User: The target is an HTH marR-type domain-containing protein from Bacillota.

Target sequence: MHYLETGQYTYLAGEINALYHEVAVKMGISDSVQNILYVLCEKGGQCLQSEISKLTGISRQTINSAIRKLEKEEIVYLEQGKGRNTILCLTEKGKKFSAEKIMPLHEIENKIWNEWTAEEQQQYLTLTKKYRDGLKKYLEAML

Starting antibody Fv, numbered sequentially along each chain: VH: EVQLVESGGGLVQPGGSLRLSCAASEFTFSSYWMSWVRQAPGKGLEWVSVIGFKGFTLYADSVKGRFTISRDNSKNTLYLQMNSLRAEDTGVYYCARVPFVSFGYWGQGTLVTVSS VL: DIQMTQSPSSLSASVGDRVTITCQASQDIGTSLNWYQQKPGKAPKLLIFDASNLHTGVPSRFSASGSGTDFTFTISSLQPEDIATYYCHQSDSFPWTFGQGTRLEIK

In silico complex, binder last:
């Protein structure tokens, strides 16, 4: 058994990202917009801007650029939260837009997930969390 | 097989309220968007509202501000709170599992009658 | 809002006839068009999704085609149990809208 082969894991992750990019292209939106709308739908139409960067792994600079475009298109607006926090909110137009762009993606993901056994679903989540936690641990050790 | 069973319909006066329920079974309810669709007597179908699996909501303009769609994933139940009811809200209310492009599964409907 | 216009509004045909119902969208909806059958006193039943795909368990005498704004639904050989009202439905854009329906009767 090979340990984590850099090529296998890294290339699979890259291939998955490329497939999500193909969905974004089909929907006529950028990858950043796709990720922002996905999070907003998951959070019921609004989310702390800092949380979006954290959940998506997208830089704050790239998030800010995507938000400016979405504001100009009247898809989102900003509210002040507690302290220095900014809340990103969907407009009514934005709710319709987000549902249209994200619901097909949700159905694709649901179809994939439902083809797996309950054990496979649980193992996938468990191992993915282990990998995330391992990365976090080694990052802290480097610092 | 997917099952959807509506309840809570009845006779109500204009300005009144009703709460509809839709009991879901035989599928992972929490993974699907759900919708209400209504049909006035002798008329066609009209989409009313949709709710995402995490509570994201949209409404038809004719019911916005008066109706509230909600769900309880722990009880596999979809709800429609209908306030300030009008005669034109009269009809059969269907619960439907939201499709990848279709309403693949429907309940049998519950009748709401709004009249003096 | 996208308006869906069905033709005809009602139709009488004989058993064995080919029946065609059309649906026109007020703007391009790609293939996001579905067909439902509703028998008297019953809930609607999905027949065809995404313009042309038969839903599970639907008899092969039912078919449909189209894209963009013009869609066609066909029953190749009408059966007595096909008495119903048929609806098209666009799921491209909110609000989701239905055609006004086509009532199909047997002569």
């Amino acid at each position: 058994m090979h340990y984590l082969e850099t090529g296998q894991y890294t290339y699979l992750a890259g291939e998955i990202n490329a497939l999500y990019h193909e969905v974004a292209v089909k929907m006529g939106i950028s990858d950043s917009v796709q990720n922002i709308l996905y999070v907003l739908c998951e959070k019921g139409g609004q989310c702390l801007q800092s949380e979006i960067s954290k959940l998506t792994g997208i830089s704050r600079q790239t998030i800010n650029s995507a938000i400016r475009k979405l504001e100009k298109e009247e898809i989102v607006y900003l509210e002040q939260g507690k302290g220095r926090n900014t809340i990103l909110c969907l407009t009514e137009k934005g709710k319709k837009f987000s549902a249209e762009k994200i619901m097909p993606l949700h159905e694709i993901e649901n179809k994939i997930w439902n083809e797996w056994t309950a054990e496979e679903q649980q193992q996938y989540l468990t191992l993915t969390k282990k990998y995330r936690d391992g990365l976090k641990k080694y990052l802290e050790a480097m610092l | 097989e997917v099952q959807l069973v509506e309840s809570g319909g009845g006779l109500v006066q204009p300005g009144g309220s009703l709460r509809l329920s839709c009991a879901a079974s035989e599928f992972t309810f929490s993974s699907y968007w759900m919708s209400w669709v209504r049909q006035a007597p002798g008329k066609g179908l009209e989409w009313v509202s949709v709710i995402g699996f995490k509570g994201f909501t949209l409404y038809a303009d004719s019911v916005k501000g008066r109706f509230t769609i909600s769900r309880d994933n722990s009880k596999n139940t979809l709800y429609l709170q209908m306030n300030s009811l009008r005669a034109e809200d009269t009809g059969v209310y269907y619960c439907a599992r939201v499709p990848f492009v279709s309403f693949g599964y429907w309940g049998q409907g519950t009748l709401v009658t709004v009249s003096s | 809002d996208i308006q869906m216009t069905q033709s005809p509004s009602s139709l009488s045909a004989s058993v064995g006839d080919r029946v065609t119902i059309t649906c026109q969208a007020s703007q391009d909806i790609g293939t996001s068009l579905n067909w439902y059958q509703q028998k008297p006193g019953k809930a609607p039943k999905l027949l065809i999704f995404d313009a042309s795909n038969l839903h599970t368990g639907v008899p092969s005498r039912f078919s449909a085609s189209g894209s963009g704004t013009d869609f066609t639904f066909t029953i190749s050989s009408l059966q007595p149990e096909d008495i119903a009202t048929y609806y098209c439905h666009q799921s491209d854009s909110f609000p989701w809208t239905f055609g006004q329906g086509t009532r199909l009767e047997i002569k």

All structures and effects here come from comparing computed models, and none is measured.

What does heavy-chain Phe53 to Arg do?

Reply: It is expected to enhance affinity. In CDR-H2, Phe53 only rests against the target's His106. Arginine keeps that contact, adds a hydrogen bond to it and forms a salt bridge with target Glu42. A long, positive side chain seems to suit this polar spot, even though heavy-chain Phe100 loses some packing. This mutant becomes the current lead.

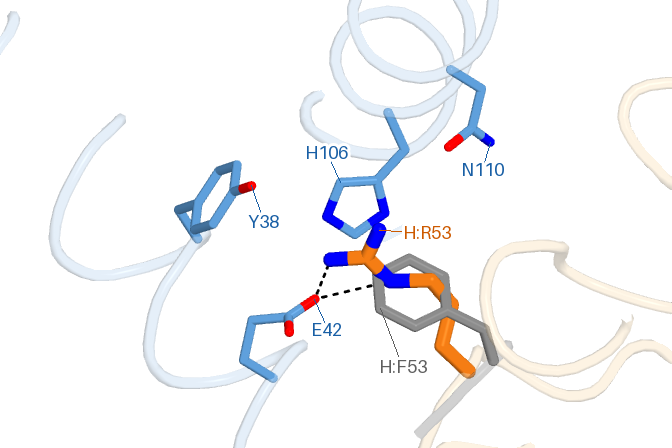
Heavy-chain Phe53 to Arg near target Glu42 and His106, with the old side chain gray, the new one orange and target residues blue. Only one of the repeated predictions is pictured each time, with dashes for its possible hydrogen bonds; the text counts only contacts that most of the models share.

User: What about heavy-chain Arg53 to Phe with light-chain Phe94 to Leu?

Reply: The pair is expected to reduce affinity relative to the current lead. Position 53 gives up its salt bridge and hydrogen bond. In CDR-L3, Phe94 lies across target Lys96, Ala99, Glu100 and Met103, whereas leucine packs only against Lys96, with backbone hydrogen bonds to Lys96 and Glu100. This mutant alone cannot separate the two effects.

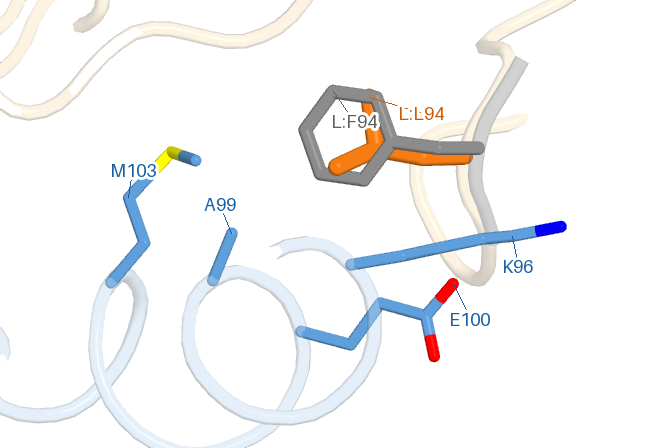
Light-chain Phe94 to Leu beside target Lys96, Ala99, Glu100 and Met103.

User: And heavy-chain Arg53 to Ser with heavy-chain Ser102 to Lys?

Reply: Affinity is expected to fall sharply, and the model cannot place the antibody reliably. Serine is probably too short to replace arginine's bonds to target Glu42 and His106. Ser102, in CDR-H3, hydrogen-bonds to target Glu107 in the lead, and lysine may be too bulky there despite its complementary charge.

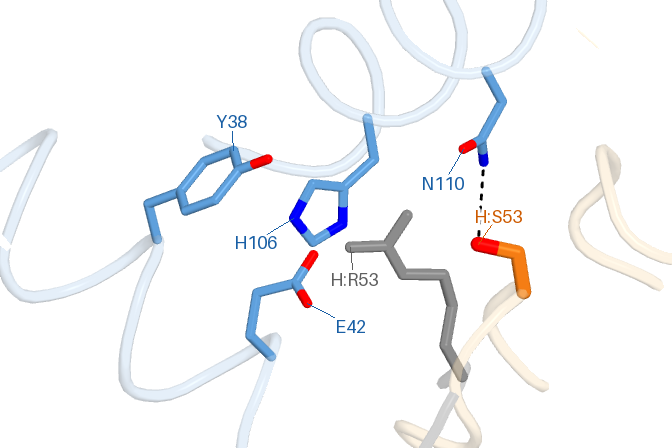
Heavy-chain Arg53 to Ser near target Glu42 and His106.

User: What happens with light-chain Phe94 to Leu alone?

Reply: Affinity is expected to stay about the same, so the lead stands. Leucine covers less of the target helix but keeps the Lys96 contact and the backbone bond to Glu100, while heavy-chain Phe100 regains contact with target Glu107 and Ile108. This suggests that losing Arg53 is what hurts the earlier mutant containing Leu94.

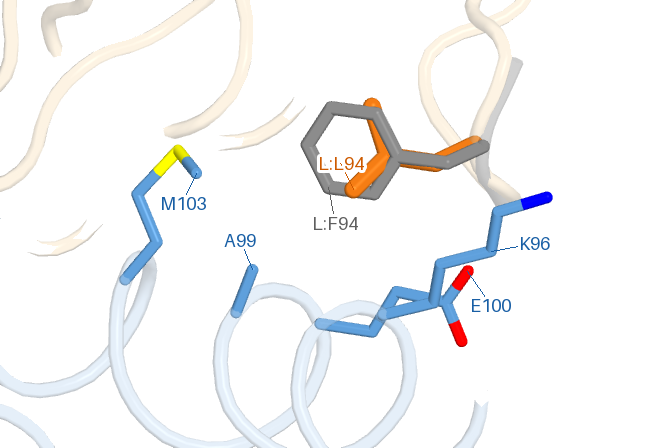
Light-chain Phe94 to Leu, with target Lys96, Ala99, Glu100 and Met103.

User: How about heavy-chain Pro99 to Lys with light-chain Phe94 to His?

Reply: Together they are expected to reduce affinity. Pro99, in CDR-H3, sits against target Met103 and Glu107, but lysine only grazes Glu107 and forms no salt bridge. His94 keeps the same contacts as the tolerated leucine, so the cost may come from its greater polarity or from the change at 99.

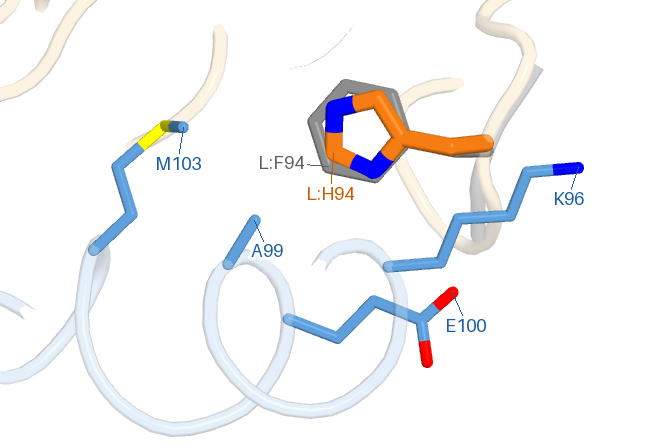
Light-chain Phe94 to His near target Lys96 and Glu100.

User: What of heavy-chain Ser31 to Asp with heavy-chain Arg53 to Phe?

Reply: A large reduction in affinity is expected. Phe53 touches target Glu42 and His106 but cannot make arginine's bonds to them. In CDR-H1, Asp31 preserves serine's backbone hydrogen bond to target Asn110. Adding a negative charge while removing a positive one may suit this glutamate-rich surface poorly, though aspartate's share is uncertain.

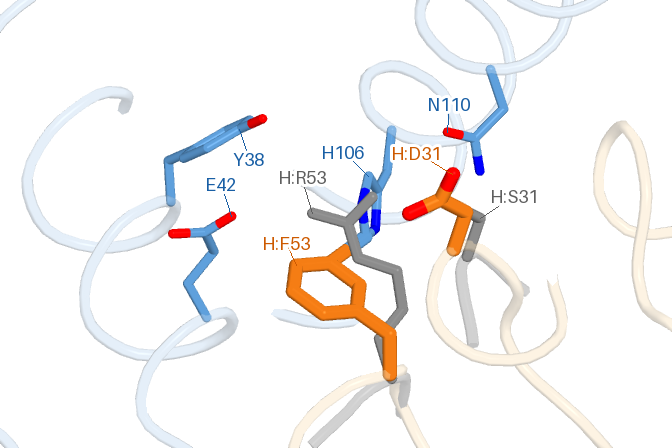
Heavy-chain Arg53 to Phe and Ser31 to Asp near target Glu42, His106 and Asn110.

User: And heavy-chain Ser31 to Phe with heavy-chain Arg53 to His?

Reply: This mutant is expected to reduce affinity. Phe31 keeps the backbone bond to target Asn110 and adds packing there. His53 hydrogen-bonds to Glu42 and leans on His106, but the salt bridge and the hydrogen bond to His106 are gone. A shorter, mostly neutral side chain appears to be an incomplete substitute for arginine.

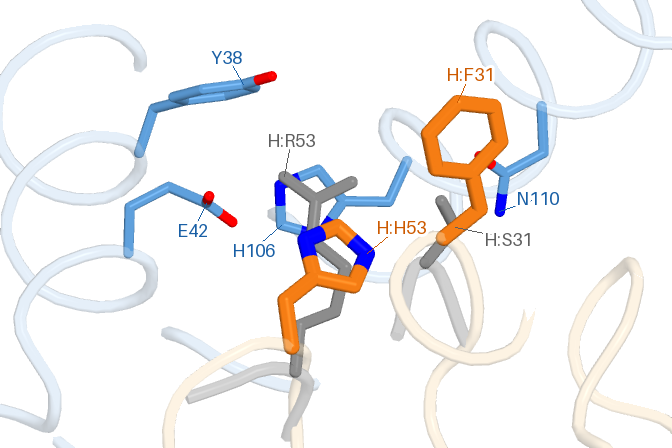
Heavy-chain Arg53 to His and Ser31 to Phe near target Glu42, His106 and Asn110.

User: What do heavy-chain Val98 to Ile and Phe100 to Tyr do?

Reply: These CDR-H3 mutations are expected to enhance affinity. Isoleucine keeps valine's contact with target Met103 and may fill that hydrophobic space better. Phe100 has no consistent contact in the lead, and tyrosine just brushes target Glu107. Heavy-chain Val101 also gains a contact with target Pro104. Neither mutation can be credited alone, and both join Arg53 in the current lead.

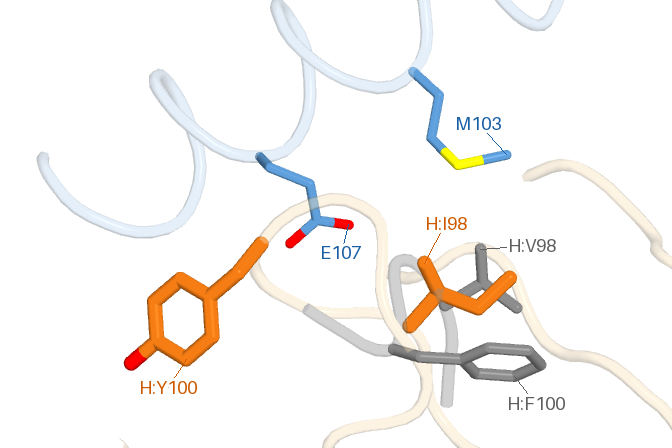
Heavy-chain Val98 to Ile and Phe100 to Tyr beside target Met103 and Glu107.

User: What about heavy-chain Trp33 to Asn with heavy-chain Phe56 to Lys?

Reply: They are expected to reduce affinity greatly, leaving no dependable binding orientation. Trp33, in CDR-H1, covers target Ala99, Met103 and His106 and hydrogen-bonds to His106. Phe56, in CDR-H2, nestles among target Cys41, Gly44, Gly45, Leu90 and Lys95. Polar replacements probably leave these largely nonpolar patches poorly filled.

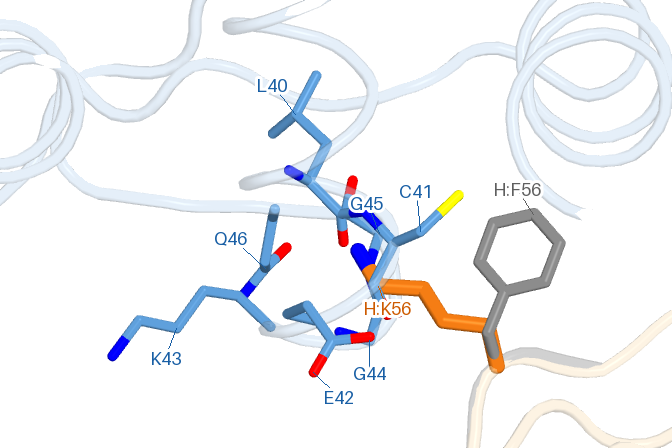
Heavy-chain Phe56 to Lys, laid onto the earlier design's pose, near target Cys41, Gly44 and Gly45.

User: And heavy-chain Tyr32 to Trp with light-chain Phe94 to Pro?

Reply: Here affinity is expected to drop steeply. In CDR-H1, tryptophan still touches target Asn110 but loses tyrosine's hydrogen bond to Asn114. Pro94 contacts target Lys96 and Glu100, but no longer Ala99 or Met103. Proline also lacks a backbone NH, which likely explains why the bond to Glu100 disappears. Either lost bond could matter.

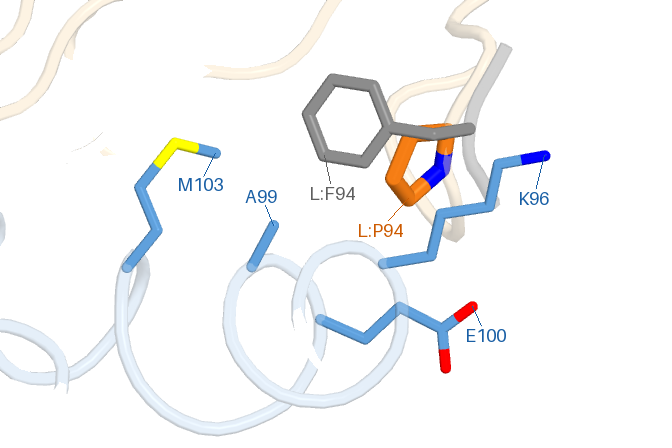
Light-chain Phe94 to Pro beside target Lys96, Ala99, Glu100 and Met103.

User: What does light-chain Phe94 to Lys do by itself?

Reply: It is expected to reduce affinity severely, and the modelled complex becomes unreliable. Since leucine is tolerated, losing the ring is unlikely to be the whole reason. A positive charge probably fits badly beside target Lys96 and the nonpolar Ala99 and Met103, even with Glu100 nearby.

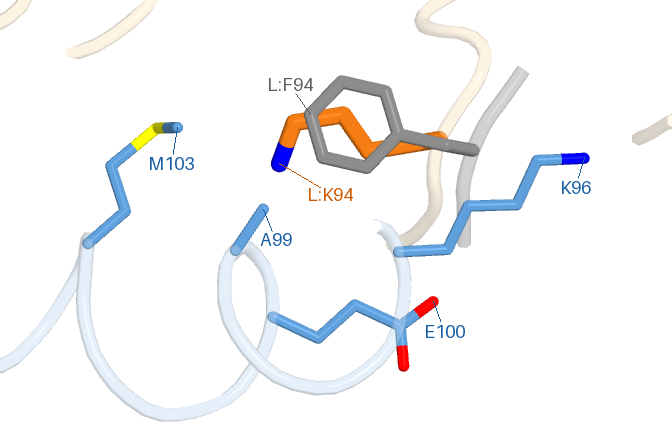
Light-chain Phe94 to Lys near target Lys96, Ala99, Glu100 and Met103.

User: How about heavy-chain Ser31 to Asn with heavy-chain Pro99 to Asp?

Reply: The combination is expected to enhance affinity and becomes the current lead. Asn31 retains the backbone bond to target Asn110, and Asp99, like proline in the previous lead, only skims target Glu107. The contacts do not explain the gain, particularly as aspartate brings a like charge near that glutamate.

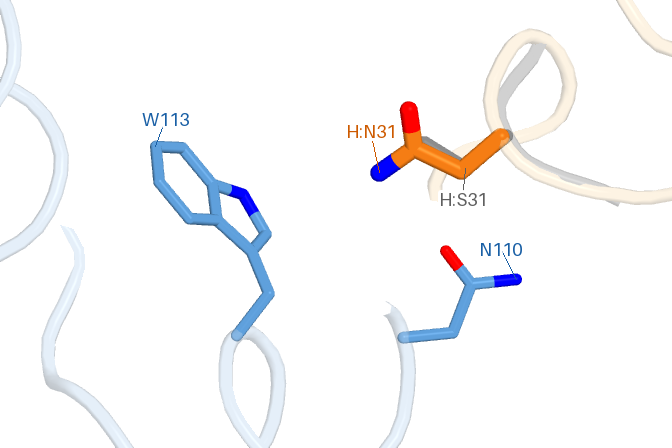
Heavy-chain Ser31 to Asn near target Asn110 and Trp113.

User: And heavy-chain Trp33 to Leu?

Reply: A major loss of affinity is expected, with no trustworthy placement on the target. Leucine is hydrophobic, but it offers neither tryptophan's broad face for target Ala99, Met103 and His106 nor its hydrogen bond to His106. This single mutation suggests that hydrophobicity alone is insufficient here.

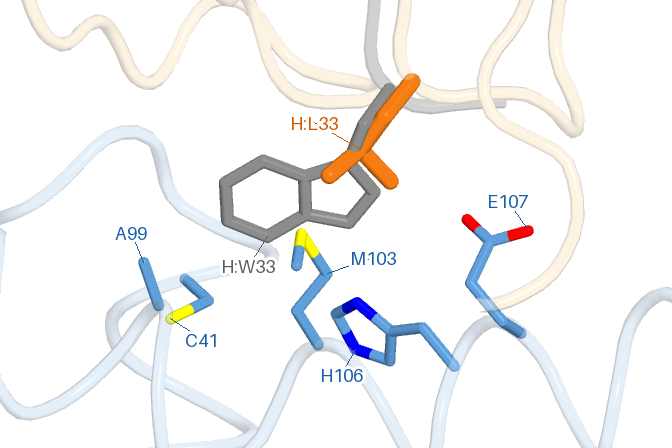
Heavy-chain Trp33 to Leu near target Ala99, Met103 and His106.

User: What about heavy-chain Val101 to Pro with light-chain His55 to Phe?

Reply: This pair is expected to enhance affinity and is carried forward. Pro101 gives up valine's contact with target Pro104, and position 55, in CDR-L2, makes no lasting target contact before or after. Heavy-chain Tyr100, however, leaves target Lys111 and settles against Met103, Pro104 and Glu107. Either mutation may help indirectly by shaping CDR-H3.

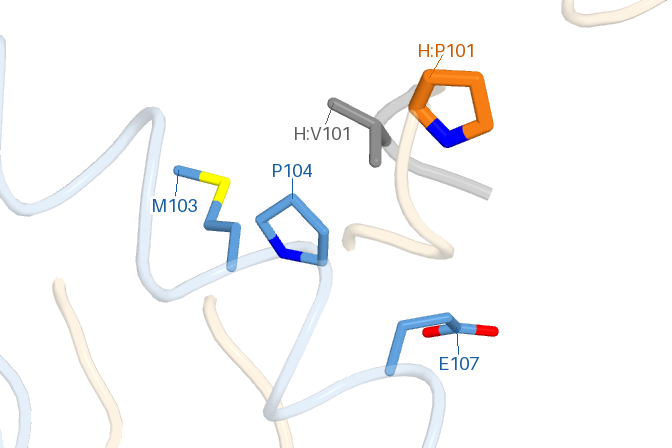
Heavy-chain Val101 to Pro near target Met103, Pro104 and Glu107.

User: Which design is best overall, and what does this target want from a binder?

Reply: The best is that last mutant, which is expected to enhance affinity greatly over the start and has a confidently predicted interface. It carries heavy-chain Asn31, Arg53, Ile98, Asp99, Tyr100 and Pro101, plus light-chain Phe55.

Its sequence: VH: EVQLVESGGGLVQPGGSLRLSCAASEFTFSNYWMSWVRQAPGKGLEWVSVIGRKGFTLYADSVKGRFTISRDNSKNTLYLQMNSLRAEDTGVYYCARIDYPSFGYWGQGTLVTVSS VL: DIQMTQSPSSLSASVGDRVTITCQASQDIGTSLNWYQQKPGKAPKLLIFDASNLFTGVPSRFSASGSGTDFTFTISSLQPEDIATYYCHQSDSFPWTFGQGTRLEIK

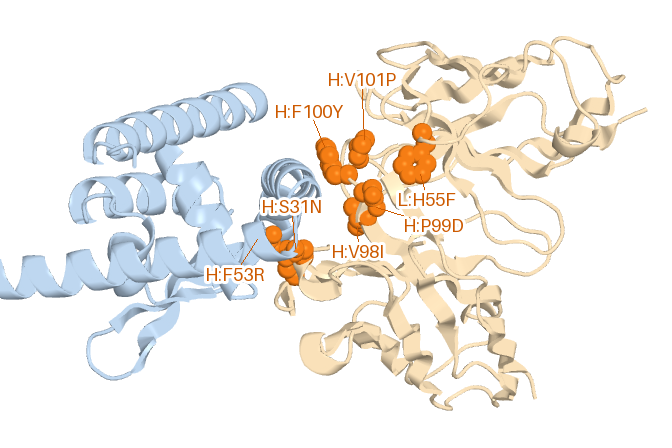
The whole final complex, with the target pale blue, the binder pale orange and side chains that differ from the start as orange spheres.

The predictions most clearly favor two heavy-chain anchors. One is Trp33, a broad ring that covers target Ala99 and Met103 and hydrogen-bonds to His106. The other is Arg53, which in the final model forms salt bridges with target Glu42 and Glu109 and hydrogen bonds with Tyr38 and His106. Light-chain 94 favors a hydrophobic residue, Phe or Leu, whose backbone can bond to target Glu100.

With less certainty, since these positions change only in pairs, the predictions favor heavy-chain Phe56 by target Cys41 and Leu90, Tyr32 bonding to target Asn114, and Ile98 and Tyr100 around target Met103. They argue against shrinking heavy-chain Trp33, removing the positive charge at heavy-chain 53, or placing lysine, and possibly proline, at light-chain 94. Charge matching alone is a poor guide near target Glu107, where both mutants that add a CDR-H3 lysine fare worse and the best design carries an aspartate.